# Side-chain changes in a minibinder for a DUF3297 family protein

The target was a DUF3297 family protein from Brevundimonas.

Target sequence: MSDTPPDRLSVDPDSPFHDAEVLQRDVGVRFKGEDKTNVEEYCVSEGWVRLAVGKGVDRRGKALTVKLQGPVEPYFRNG

Starting binder sequence: SNPHYFSRRGLLRAAAQMMREAIEAARAGKSKRYYIRRFRKALRFLRRIADGVSRRELREAFREVLRLVRRYRLRDLEELLKDAADDVLQ

In silico complex, binder last:
């Protein structure tokens, strides 16, 4: 039975793309063919990933991130 | 074993959200066995990721959930939460 992660997923609870049940399923994120760590958000259809940089936060308390453009392939690790 | 691909701070917030959902189930009248099982599932997830999260962030997450379980007088969940906090904040 096929089950794939959503098109867009964020760890930010204030994001409309946050989904705690999906996040607990150990979602992997492949970017440009390589597994990425420290992911904050991705979007398959728009082709980008946001990665946390350091442990700092901005003025609003949100993680500092860098956005990288490219092909994104999320997957459930236990697939 | 395998690394967590999403940020550990974000995963901590996801675990806290699962705990809040168990609290909401209790408030909605679900059975004690149902909401305790869900709360324990959230705590197991939290324990898996605790080593990657600062003690300060762990305390804050525990404090926010503790406030809710006390507000709604959910003593069984409060006991589970305190046990988990003792385990991960040692």
């Amino acid at each position: 039975m096929s089950d794939t992660p959503p098109d867009r997923l964020s760890v930010d609870p204030d994001s409309p793309f946050h989904d705690a049940e999906v996040l607990q399923r150990d979602v992997g994120v492949r970017f440009k063919g390589e597994d990425k760590t420290n992911v904050e958000e991705y979007c398959v259809s728009e082709g980008w990933v946001r990665l946390a940089v350091g442990k700092g936060v901005d003025r609003r308390g949100k993680a500092l991130t860098v956005k990288l453009q490219g092909p994104v392939e999320p997957y459930f690790r236990n697939g | 074993s395998n690394p967590h691909y999403f940020s550990r701070r974000g995963l901590l917030r996801a675990a806290a959200q699962m705990m809040r959902e168990a609290i909401e189930a209790a408030r909605a009248g679900k059975s004690k066995r149902y909401y305790i099982r869900r709360f324990r599932k959230a705590l197991r997830f939290l324990r898996r990721i605790a080593d990657g999260v600062s003690r300060r962030e762990l305390r804050e997450a525990f404090r926010e959930v503790l406030r809710l379980v006390r507000r709604y007088r959910l003593r069984d969940l409060e006991e589970l939460l305190k046990d988990a906090a003792d385990d991960v904040l040692q």

All structures and binding changes described here were computed predictions for each variant, not measurements.

## Leucine 6, glutamate 13 and isoleucine 14

With leucine in place of the binder's Phe6, glutamate in place of Arg13 and isoleucine in place of Ala14, predicted binding was looser than for the starting design. Neither sequence had a reliable placement on the target, so contacts offered no explanation. The starting design remained the current lead.

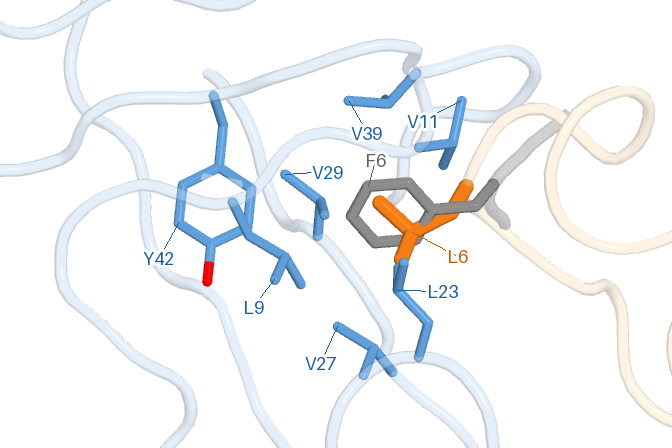
Leucine in place of Phe6 near target Leu9, Val27 and Tyr42, with old side chains gray, new ones orange and target residues blue. In every panel, a dashed line is a polar contact in that particular model; the text goes by what most predictions agree on, which may be fewer bonds.

## Tyrosine 6 and isoleucine 7

It seemed that tyrosine in place of Phe6 and isoleucine in place of Ser7 left predicted affinity lower. These changes added a hydroxyl at one binder loop position and removed one from the next. The complex remained uncertain, and neither was kept.

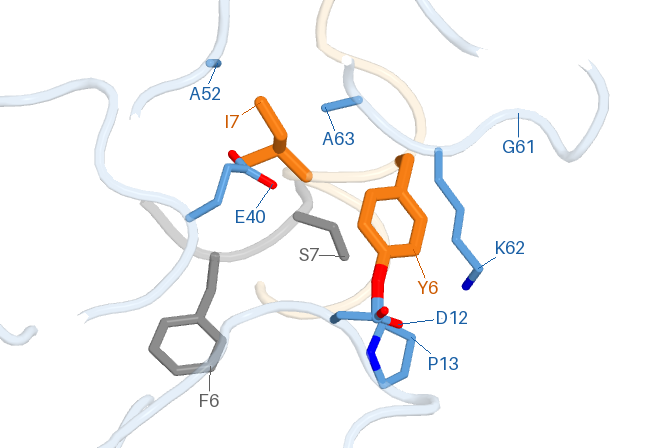
Tyrosine 6 and isoleucine 7 near target Asp12, Pro13 and Glu40, with the old binder laid onto the new pose.

## Glycine 14

The consequence of glycine in place of Ala14 was roughly preserved binding in the prediction. Removing this methyl group from the binder's first helix produced no dependable pose, and alanine stayed.

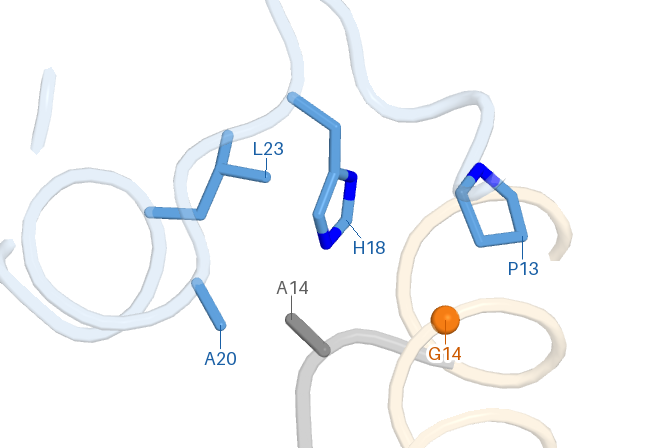
Glycine in place of Ala14 near target Pro13, His18 and Leu23.

## Alanine 11 and leucine 45

Alanine in place of Leu11, with leucine in place of Phe45, likely disfavored complex formation. Both shrank hydrophobic side chains, in the binder's first and second helices respectively, but no trustworthy interface emerged to explain the loss. Both were dropped.

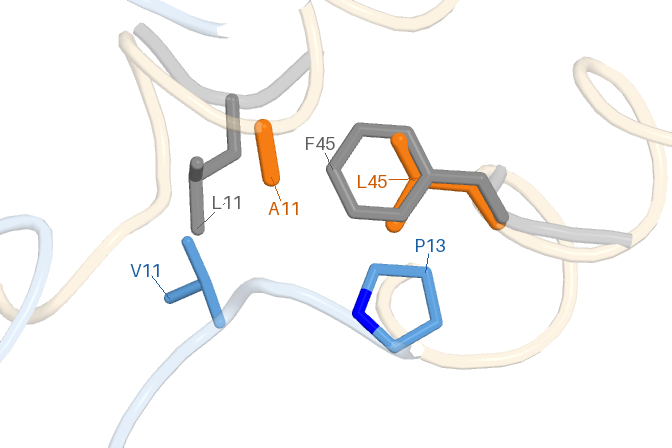
Alanine 11 and leucine 45 with target Val11 and Pro13, the old binder laid onto the new pose.

## Glutamate 6 and leucine 41

Against the current lead, glutamate in place of Phe6 and leucine in place of Lys41 likely lost on binding. The binder's loop gained a negative charge and its second helix lost a positive one. Its placement stayed unresolved, and the pair was discarded.

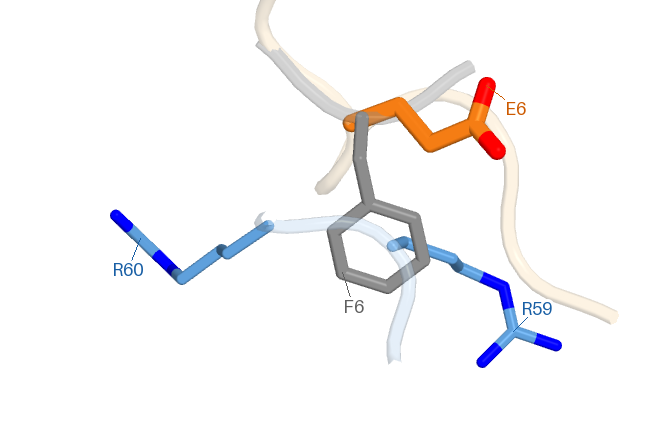
Glutamate in place of Phe6 near target Arg59 and Arg60, with the old binder laid onto the new pose.

## Lysine 9, glutamine 18 and tyrosine 41

With lysine in place of Arg9, glutamine in place of Met18 and tyrosine in place of Lys41, predicted binding held about steady. These changes to the binder's first two helices left its position in doubt, and none was carried forward.

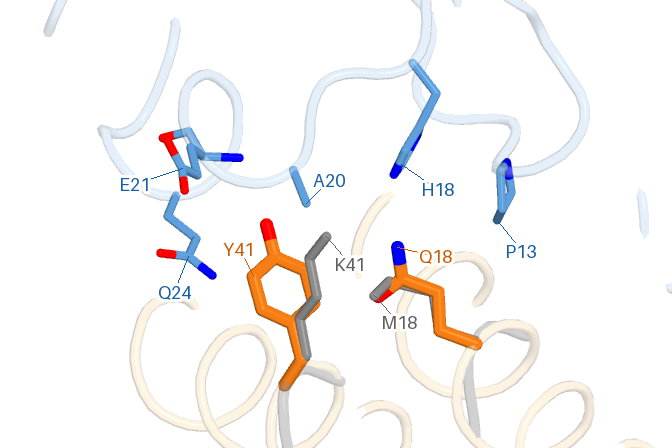
Glutamine 18 and tyrosine 41 near target Ala20, Glu21 and Gln24, with the old binder laid onto the new pose.

## Valine 5

It seemed that valine in place of Tyr5 left predicted affinity about where it was. A smaller, branched hydrocarbon in the binder's opening loop gave no credible pose, so the current lead stood.

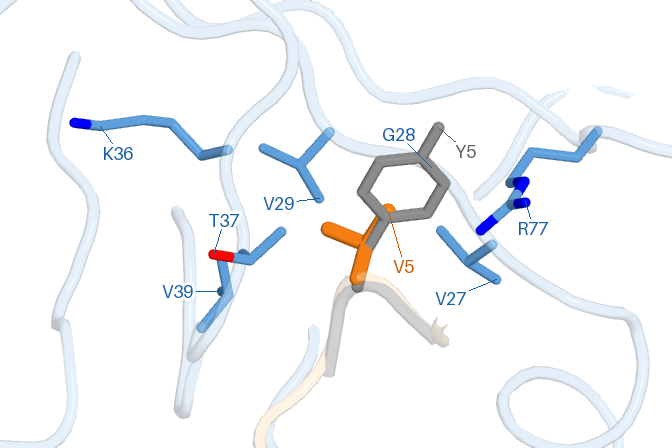
Valine in place of Tyr5 near target Val29, Lys36 and Arg77.

## Serine 5

The consequence of serine in place of Tyr5 was greatly strengthened predicted binding, and this variant became the current lead. A well-defined complex now appeared. The binder's Ser5 packed against target Gly28 and Val29, while its backbone formed hydrogen bonds with the backbones of target Val27, Asn38 and Val39. Its side chain hydrogen-bonded to target Arg77 and to the backbones of Val29 and Lys36.

Since valine had not helped, smaller size alone seemed insufficient, and tyrosine carried its hydroxyl on a long, bulky ring. A hydroxyl close to the main chain probably let the loop nestle against the target while satisfying nearby polar groups.

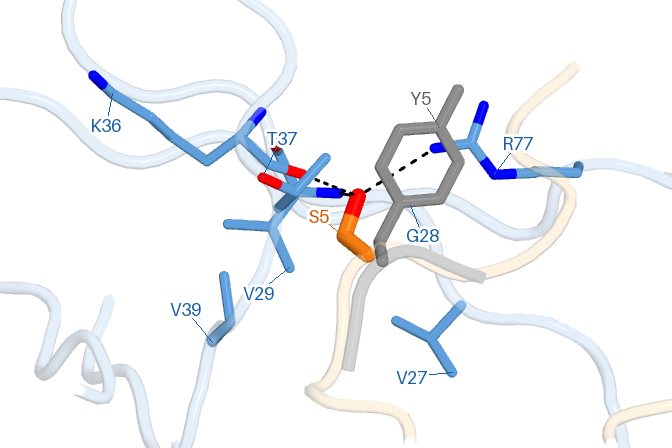
Serine in place of Tyr5 near target Val29, Lys36, Val39 and Arg77.

## Tyrosine 45

Tyrosine in place of Phe45 likely disfavored complex formation, and by a large margin. In the binder's second helix, Phe45 had rested against target Leu23 and Gln24. Tyrosine kept those contacts and added a hydrogen bond to the Leu23 backbone. However, binder Ser5 lost its backbone bond to target Val27, and binder Phe6 lost contact with target Ser10. Accommodating the hydroxyl may have shifted the loop, and phenylalanine was retained.

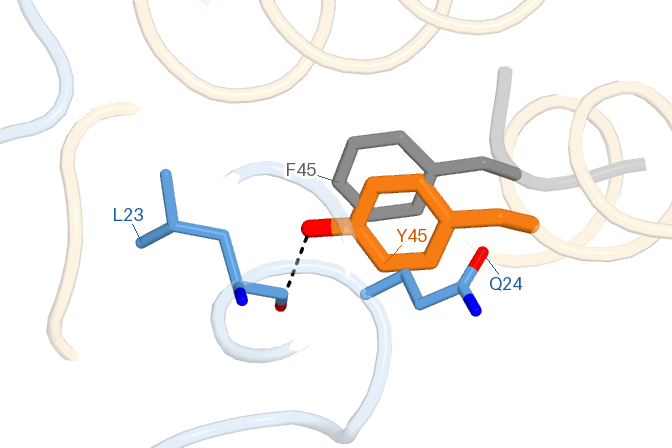
Tyrosine in place of Phe45 beside target Leu23 and Gln24.

## Arginine 45

Against the current lead, arginine in place of Phe45 likely lost heavily on binding. It hydrogen-bonded to the backbones of target Leu23 and Gln24 but packed only against Gln24. Binder His4 also lost its contact with target Asp26 and its bonds to the backbones of Leu23 and Val27. The new polar contacts apparently could not repay these losses, and the change was rejected.

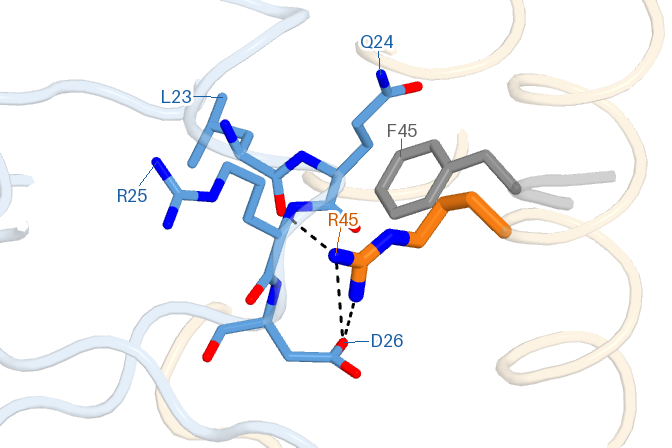
Arginine in place of Phe45 near target Leu23, Gln24 and Asp26.

## Leucine 45

With leucine in place of Phe45, now as a single change, predicted binding was looser, though less sharply than with tyrosine or arginine. Leucine touched target Gln24 but no longer Leu23, and binder Phe6 lost contact with target Ser10. The series suggested that the site preferred a nonpolar side chain broad enough to cover both Leu23 and Gln24. Phe45 stayed.

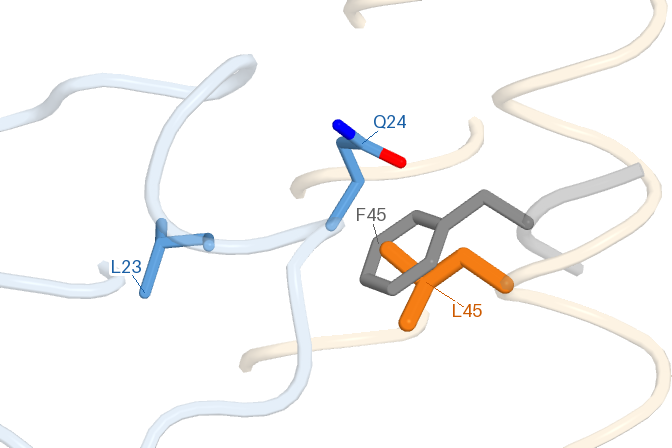
Leucine in place of Phe45 beside target Leu23 and Gln24.

## Serine 3 and tyrosine 4

It seemed that serine in place of Pro3 and tyrosine in place of His4 left predicted affinity higher, and both entered the current lead. In the binder's loop, Ser3 kept proline's backbone hydrogen bond to target Arg77. Tyr4 still lay against target Asp26 but gave up histidine's packing with Val27 and its bonds to the Leu23 and Val27 backbones.

Elsewhere, binder Ser5 lost its backbone bond to target Val27, while binder Phe6 and Lys41 parted from target Ser10 and Gln24, respectively. These losses did not explain the gain, and neither change could be credited alone.

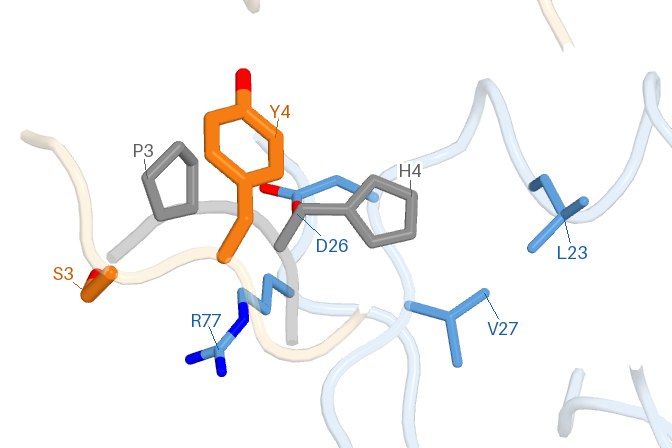
Serine 3 and tyrosine 4 near target Asp26, Val27 and Arg77.

## Alanine 6, glutamine 9 and histidine 11

The consequence of alanine in place of Phe6, glutamine in place of Arg9 and histidine in place of Leu11 was greatly weakened predicted binding. The binder's Phe6 had sat among target Leu9, Val11, Leu23, Val27, Val29, Val39, Glu40 and Tyr42, a largely hydrophobic pocket. Binder Arg9 had packed against target Lys55 and bonded to its backbone, and binder Leu11 had touched target Leu23.

The variant had no reliable pose and was dropped. Emptying the pocket was a plausible cause, although the three effects could not be separated.

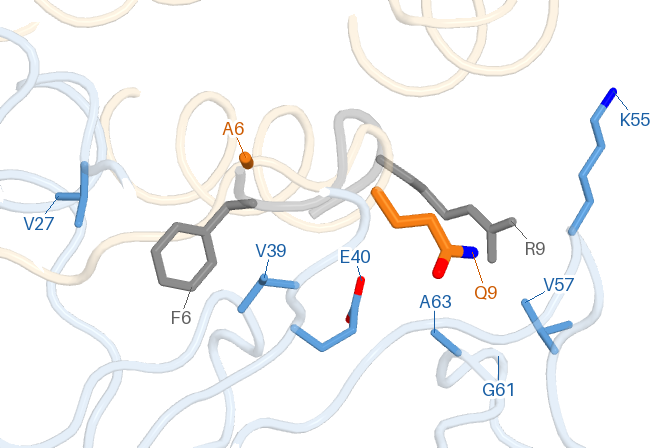
Alanine 6 and glutamine 9 near target Val27, Val39 and Lys55, with the variant laid onto the earlier design's pose.

## Alanine 10, methionine 38 and isoleucine 41

Alanine in place of Gly10, methionine in place of Arg38 and isoleucine in place of Lys41 likely disfavored complex formation strongly. Binder Gly10 had only grazed target Val11, whereas Arg38 and Lys41, in the second helix, had each formed a salt bridge with target Glu21. The binder's placement became uncertain, perhaps because both positive charges were gone or because alanine crowded Val11. None was kept.

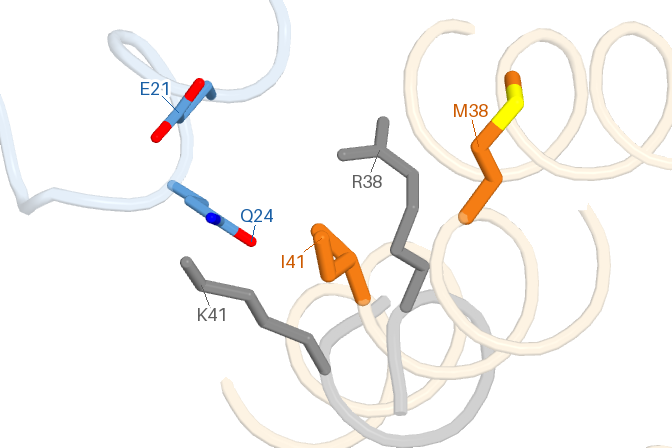
Methionine 38 and isoleucine 41 near target Glu21 and Gln24.

## Tyrosine 6, phenylalanine 11 and tyrosine 45

Against the current lead, tyrosine in place of Phe6, phenylalanine in place of Leu11 and tyrosine in place of Phe45 likely lost badly on binding. All three original binder residues had packed against target Leu23, and each replacement was larger. No dependable pose remained, possibly through crowding, although tyrosine 45 alone had already been costly. The variant was set aside.

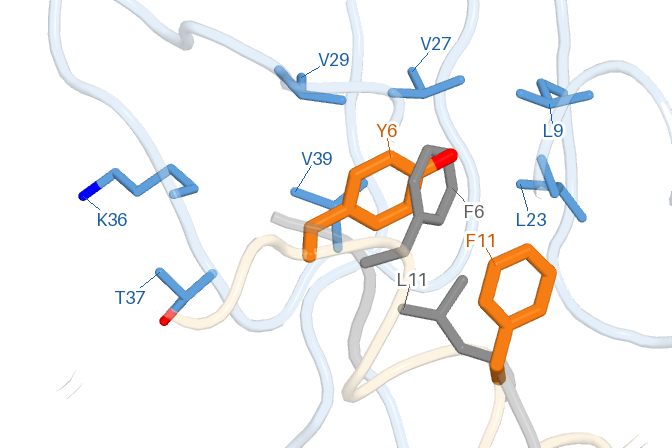
Tyrosine 6 and phenylalanine 11 near target Leu9, Leu23 and Val27.

## Leucine 6, glutamate 9 and isoleucine 14

With leucine in place of Phe6, glutamate in place of Arg9 and isoleucine in place of Ala14, predicted binding was far looser. The binder lost the ring that filled the pocket, reversed the charge of the residue bonded to target Lys55's backbone, and gained bulk where Ala14 had met target Leu23. Any of these might have undone the pose, which was no longer reliable, and all were discarded.

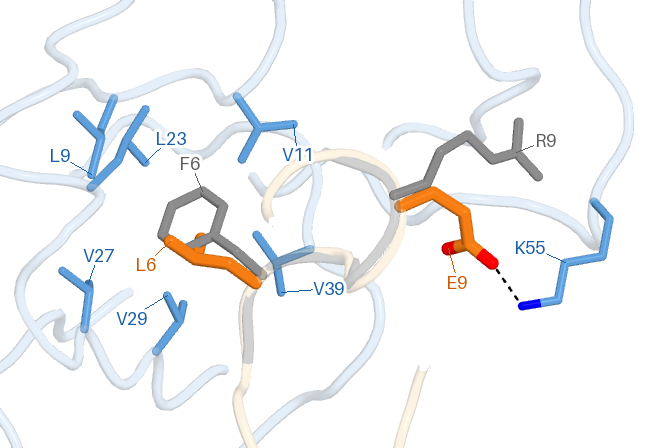
Leucine 6 and glutamate 9 near target Leu9, Val27 and Lys55.

## Histidine 17, alanine 53 and aspartate 57

It seemed that histidine in place of Gln17, alanine in place of Val53 and aspartate in place of Glu57 left predicted affinity higher, and all three were kept. In the binder's first helix, Gln17 had merely brushed target Pro13 and His18, whereas histidine packed against Pro13. Binder Lys41 regained contact with target Gln24, while binder Arg13 lost contact with Pro13.

Binder positions 53, in a loop, and 57, in the third helix, made no consistent target contact before or after. Ring-to-ring packing on proline may have helped, but no variant isolated it.

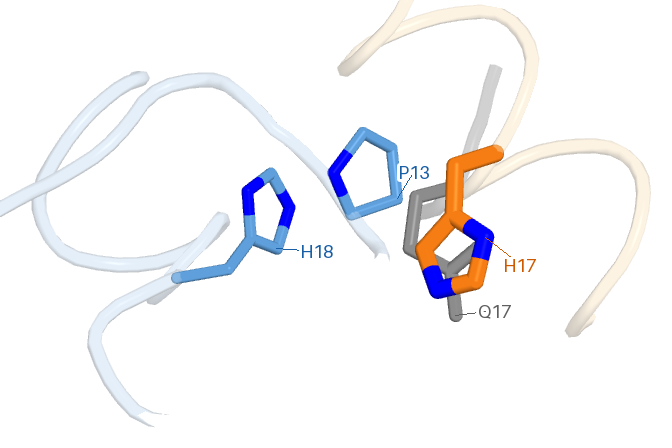
Histidine in place of Gln17 beside target Pro13 and His18.

## The resulting design

The best design carried Ser3, Tyr4, Ser5, His17, Ala53 and Asp57. Its interface was confidently modelled, and its predicted binding far exceeded that of the starting design.

Final binder sequence: SNSYSFSRRGLLRAAAHMMREAIEAARAGKSKRYYIRRFRKALRFLRRIADGASRRDLREAFREVLRLVRRYRLRDLEELLKDAADDVLQ

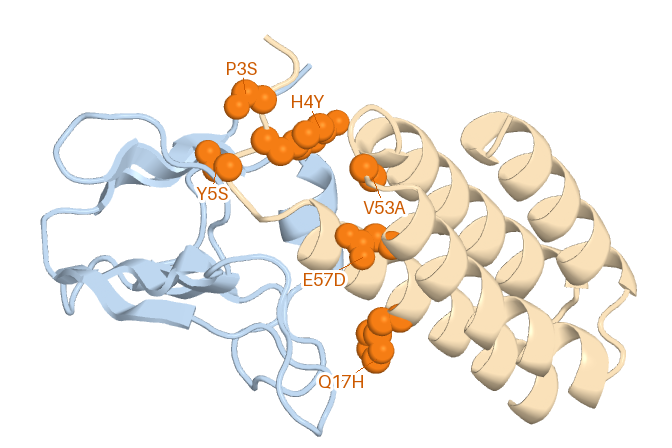
The whole final complex, with the target pale blue, the binder pale orange and side chains differing from the start as orange spheres.

## What the predictions favored for this target

The predictions favored a binder loop lying against the target's backbone at Asn38 and Val39. Serine at binder position 5, small and able to hydrogen-bond, was the clearest preference. Beside it, Phe6 filled the hydrophobic pocket, Tyr4 rested on target Asp26, and Ser7 bonded to target Glu40 and the Val39 backbone.

The binder's helices supplied nonpolar Leu11 and Phe45 against target Leu23, Met18 against target Ala20 and Gln24, and His17 against target Pro13. Positive side chains surrounded these, with binder Lys41 pairing with target Glu21, and binder Arg9 and Arg48 bonding to the backbones of target Lys55 and Gln24, respectively.

The predictions argued against tyrosine or valine at binder position 5, and against tyrosine, arginine or leucine at 45, even where a new hydrogen bond formed. Replacing Phe6, enlarging side chains around target Leu23 and removing the positive charges facing target Glu21 also looked unfavorable, though these last lessons rested only on combined changes.